User: Which surface of the target does this nanobody cover? The target is a bacterial HicB family antitoxin from a type II toxin-antitoxin system.

Target sequence: MNAALYPARIWREGGVYYVQFLDLENGFTFGNTLLEAQDMAADVLSALLASCIEHGAPIPEPSSRKGKDIYLIAPDAKVQAALLLRTARASRSQGEVAEAMGTTWQAYQKIEQPDANTTLSKLQKAAKVLGKRLVIELR

Starting nanobody: QVQLQESGGGLVQAGGSLRLSCVASGRSLSLDAMVWFRQAPGKERKFVAAIAFSSTLYAESVKGRFTISRDNAKNTVHLQMNSLKPEDTAVYYCHSFNLDTLERYWGKGTQVTVSS

Expert: The site is a group of strands with neighbouring loops and helices, although the starting nanobody has no reliable pose. All structures and changes in binding here are computed, not measured. Numbering runs sequentially along each chain, without an antibody scheme. Each variant is compared with the parent, the best design so far.

User: What does A33I do in the binder's CDR1?

Expert: It ranks lower. Neither alanine nor isoleucine gives a trustworthy pose, so contacts cannot explain the drop.

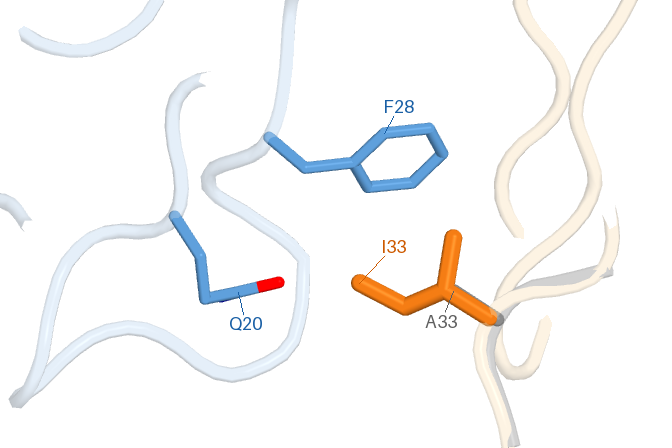
A33I near target Gln20 and Phe28, with the old binder overlaid on the new pose; close-ups show old side chains gray, new ones orange and target residues blue. Each close-up shows one of several predicted models, with close polar atoms joined by dashes; the description keeps to bonds found in a majority of the models.

User: And D100P in CDR3?

Expert: Predicted affinity rises, and this variant becomes the parent. A pose now emerges, though Pro100 makes no consistent contact. Proline restricts the backbone, so it may help by shaping the loop.

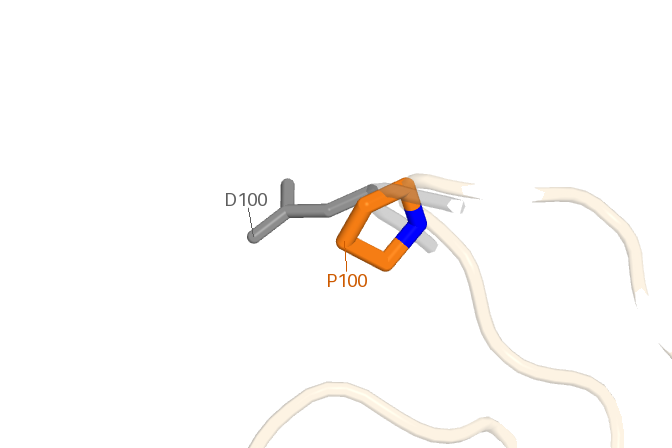
D100P, with no target residue close enough to draw.

User: What about A33G?

Expert: It ranks far lower. Ala33 grazes the target's Phe28 and Phe30, whereas glycine leaves the pose uncertain. Losing the methyl group may loosen CDR1 against these rings.

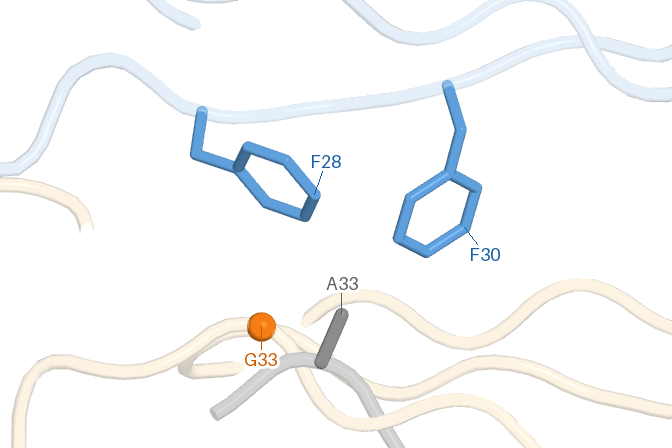
A33G beside target Phe28 and Phe30.

User: How do F97I and L99M fare together in CDR3?

Expert: Predicted affinity rises sharply, and both are carried forward. Phe97 lies against target Trp11 and Tyr18, while Ile97 keeps only Tyr18. Leu99 touches target Phe28; Met99 also reaches Trp11 and Gln20, with a backbone hydrogen bond to the latter. The binder's Leu102 now meets Trp11 too. Flexible methionine may fit this aromatic face better, but neither mutation can be credited alone.

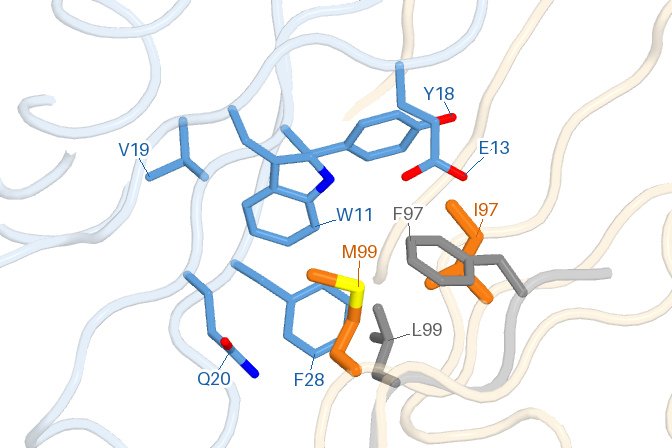
F97I and L99M among target Trp11, Glu13, Tyr18, Val19, Gln20 and Phe28.

User: What happens with L31K in CDR1?

Expert: The ranking is essentially unchanged, so the parent stays. Leucine rests against Asn26 in a target loop, and lysine hydrogen-bonds to it instead, apparently an even trade.

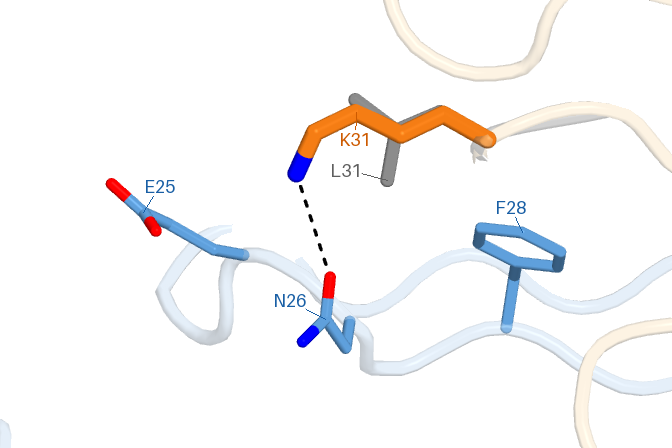
L31K near target Glu25, Asn26 and Phe28.

User: And L57V in CDR2?

Expert: This variant ranks much lower. Leu57 spans target Phe30, Gly31 and Asn32. Valine no longer reaches Asn32, and the binder's Ser55 loses its packing against Phe30. Leucine's extra length seems to seat this stretch of CDR2.

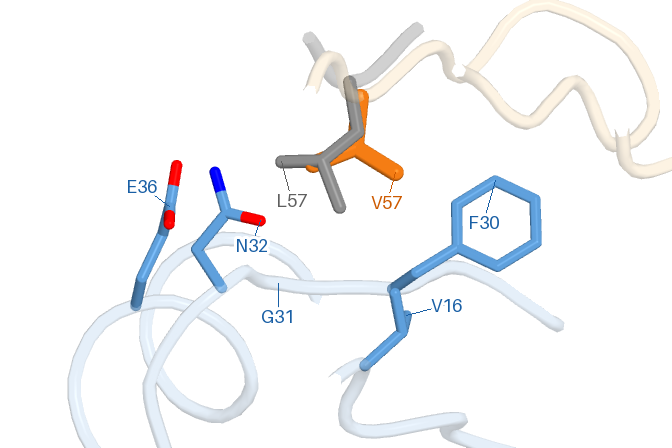
L57V with target Val16, Phe30, Gly31, Asn32 and Glu36.

User: What does A33G do in the current parent?

Expert: Predicted affinity falls. Alanine brushes target Tyr18 and Phe28, glycine only Phe28. Since isoleucine also ranks lower in the starting design, the position may suit a small side chain.

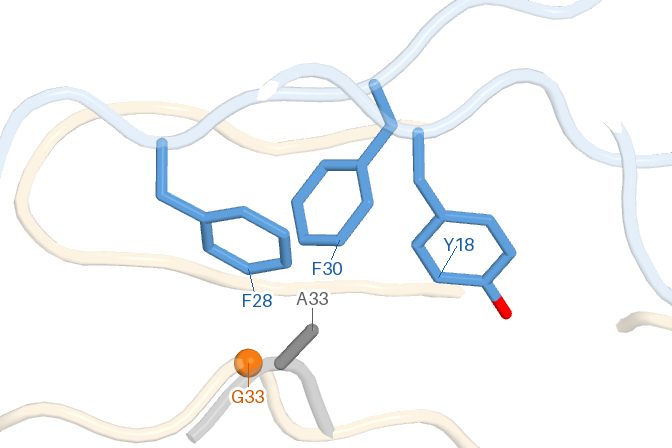
A33G beside target Tyr18, Phe28 and Phe30.

User: How about R104F in CDR3?

Expert: It ranks far below the parent. Arg104 lies along the target's Glu13 and forms a salt bridge with it. Phenylalanine cannot pair with that charge, and the pose becomes unreliable.

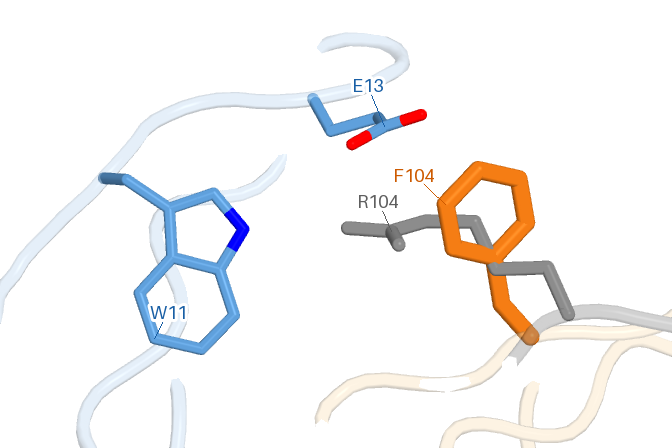
R104F near target Trp11 and Glu13.

User: What comes of L31W with D32I in CDR1?

Expert: The pair ranks lower. Trp31 adds target Glu25 to leucine's contact with Asn26, while Ile32 loses aspartate's light touch on target Phe28. Greater hydrophobic bulk may suit this polar loop poorly, but either mutation could be responsible.

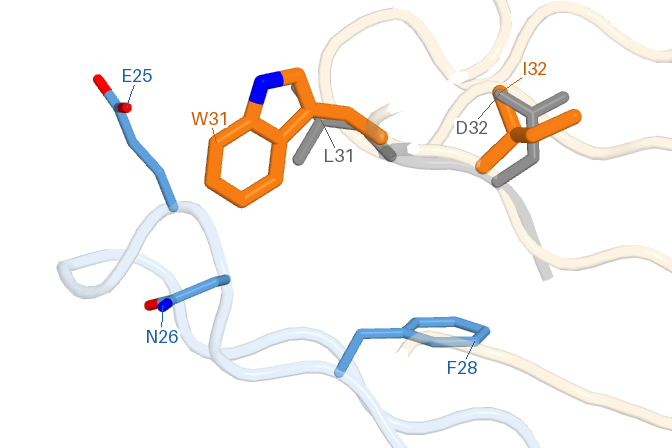
L31W and D32I near target Glu25, Asn26 and Phe28.

User: And A50L in CDR2?

Expert: Predicted affinity falls steeply. Alanine sits against target Phe30; leucine also reaches Tyr18, and the binder's Leu57 picks up target Val16. However, binder Tyr58 loses its backbone hydrogen bond to target Asn32. The extra bulk probably shifts CDR2, costing more than the new contacts return.

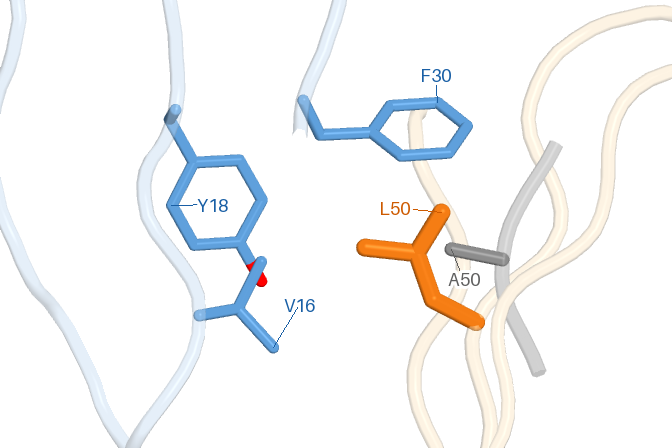
A50L with target Val16, Tyr18 and Phe30.

User: What about R104M?

Expert: The variant ranks much lower. Methionine retains arginine's packing against target Glu13 but cannot form the salt bridge. Together with the phenylalanine result, this suggests that the positive charge is what counts.

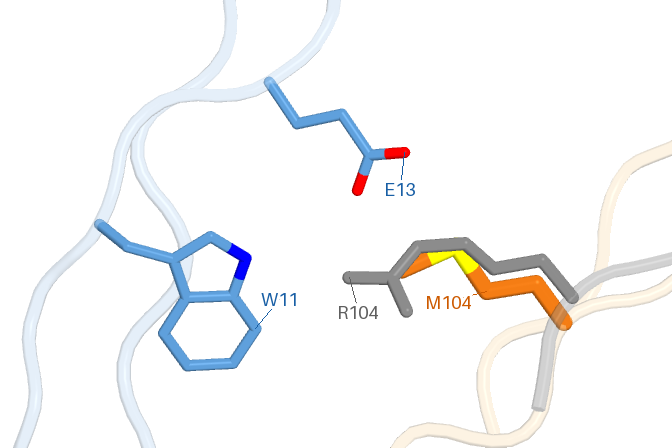
R104M near target Trp11 and Glu13.

User: How does F53N fare in CDR2?

Expert: Predicted affinity holds about level, and the parent is kept. Phenylalanine leans on target Asn26 and Phe28. Asparagine still meets Phe28 and hydrogen-bonds to the backbone of both, which may offset the missing ring.

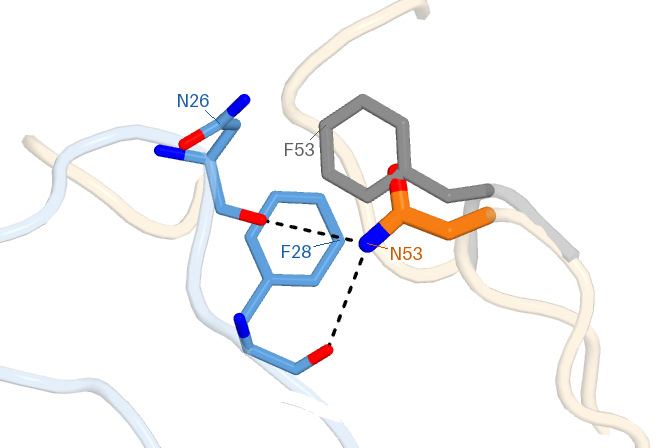
F53N beside target Asn26 and Phe28.

User: And F53Y?

Expert: It ranks higher and becomes the parent. Tyrosine loses phenylalanine's contact with target Asn26 and only skims Phe28, while the binder's Ala33 settles against target Tyr18. These contacts do not clearly explain the gain.

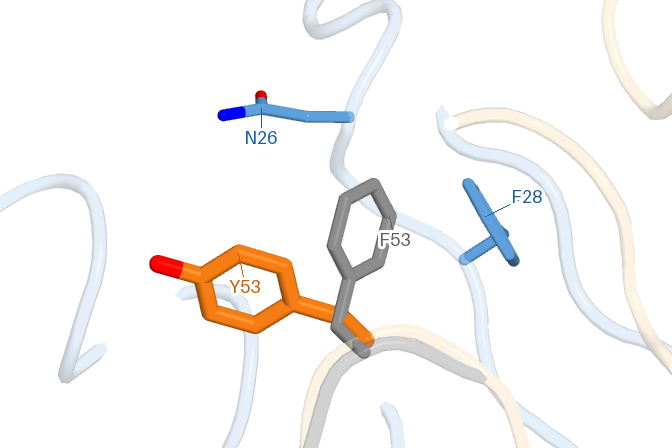
F53Y beside target Asn26 and Phe28.

User: What does A52G do in CDR2?

Expert: It ranks about the same, so alanine stays. Glycine loosens alanine's contact with target Phe28 and Phe30, and binder Ala33 and Ser55 lose target Tyr18 and Phe30, respectively. Meanwhile, Ala33 meets target Phe28, binder Tyr53 reaches target Asn26, and binder Met99 regains its backbone hydrogen bond to target Gln20. The shifts seem to cancel.

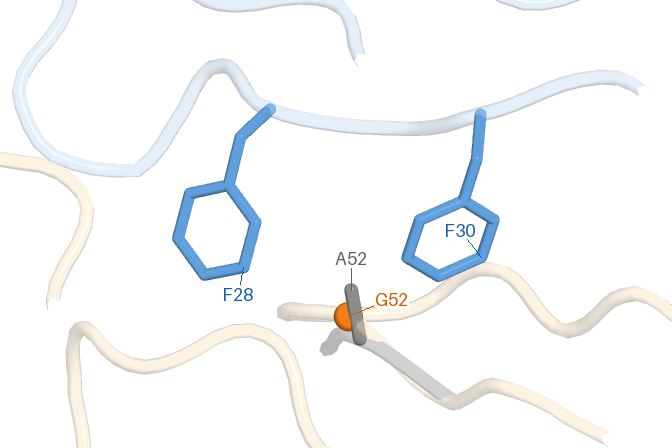
A52G beside target Phe28 and Phe30.

User: What about P100L in CDR3?

Expert: Predicted affinity falls. In this parent Pro100 touches target Glu25, whereas leucine finds no lasting partner. Binder Leu31 loses target Glu25 and Asn26, and binder Ala33 loses target Tyr18, although the binder's Tyr53 and Leu57 gain target Asn26 and Val16, respectively. Proline outranks both aspartate and leucine, consistent with a role in holding the loop's shape.

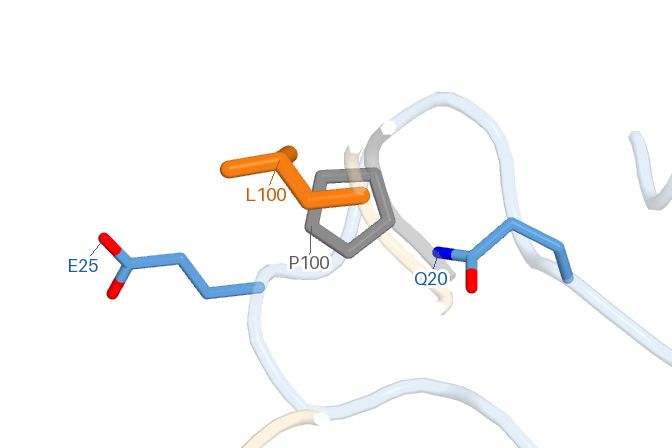
P100L near target Gln20 and Glu25.

User: And S54L in CDR2?

Expert: This variant ranks higher and is adopted. Serine has no consistent contact, but leucine nestles against Val44 and Leu48 on a target helix. Binder Tyr53 also meets Leu48 and binder Ala33 meets target Phe28, while binder Ser55 loses its packing against target Phe30. Covering the helix's hydrophobic side chains plausibly explains the gain.

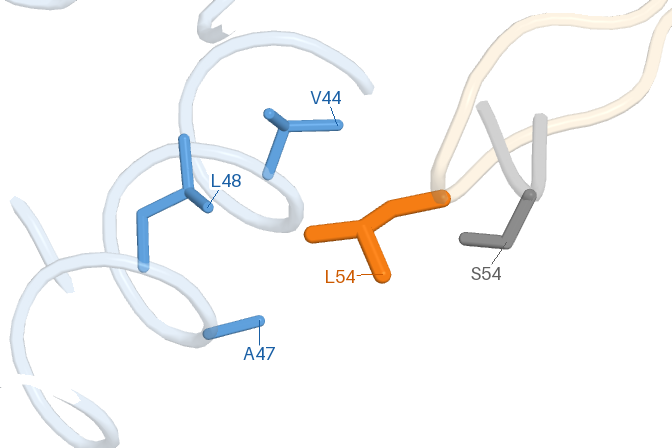
S54L with target Val44, Ala47 and Leu48.

User: Which design is best overall?

Expert: The one combining F53Y, S54L, F97I, L99M and D100P. It ranks far higher than the start and has a confidently predicted interface.

Final sequence: QVQLQESGGGLVQAGGSLRLSCVASGRSLSLDAMVWFRQAPGKERKFVAAIAYLSTLYAESVKGRFTISRDNAKNTVHLQMNSLKPEDTAVYYCHSINMPTLERYWGKGTQVTVSS

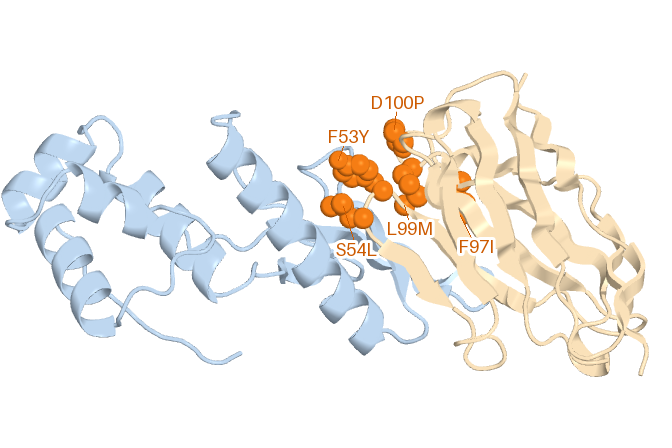
The final complex, with the target pale blue, the binder pale orange and side chains that differ from the start as orange spheres.

User: So what does this target want from a binder?

Expert: The predictions favor well-fitted hydrophobic side chains over its aromatic strands: the binder's Ile97 and Met99, supported by Leu102, cover target Trp11, Tyr18 and Phe28, and binder Leu57 spans Phe30 to Asn32. The target's helix suits leucine at binder position 54, with Tyr53 alongside. Target Glu13 calls for a positive partner, binder Arg104, and Pro100 appears to support CDR3.

Small alanines suit binder positions 33 and 50, and the backbone hydrogen bond from binder Tyr58 to target Asn32 looks worth preserving. Lysine at 31, glycine at 52 and asparagine at 53 are tolerated in the parents tested. The predictions disfavor removing the charge at 104, shortening Leu57, replacing Pro100, enlarging Ala50, putting glycine or isoleucine at 33, and pairing bulky hydrophobic residues at 31 and 32.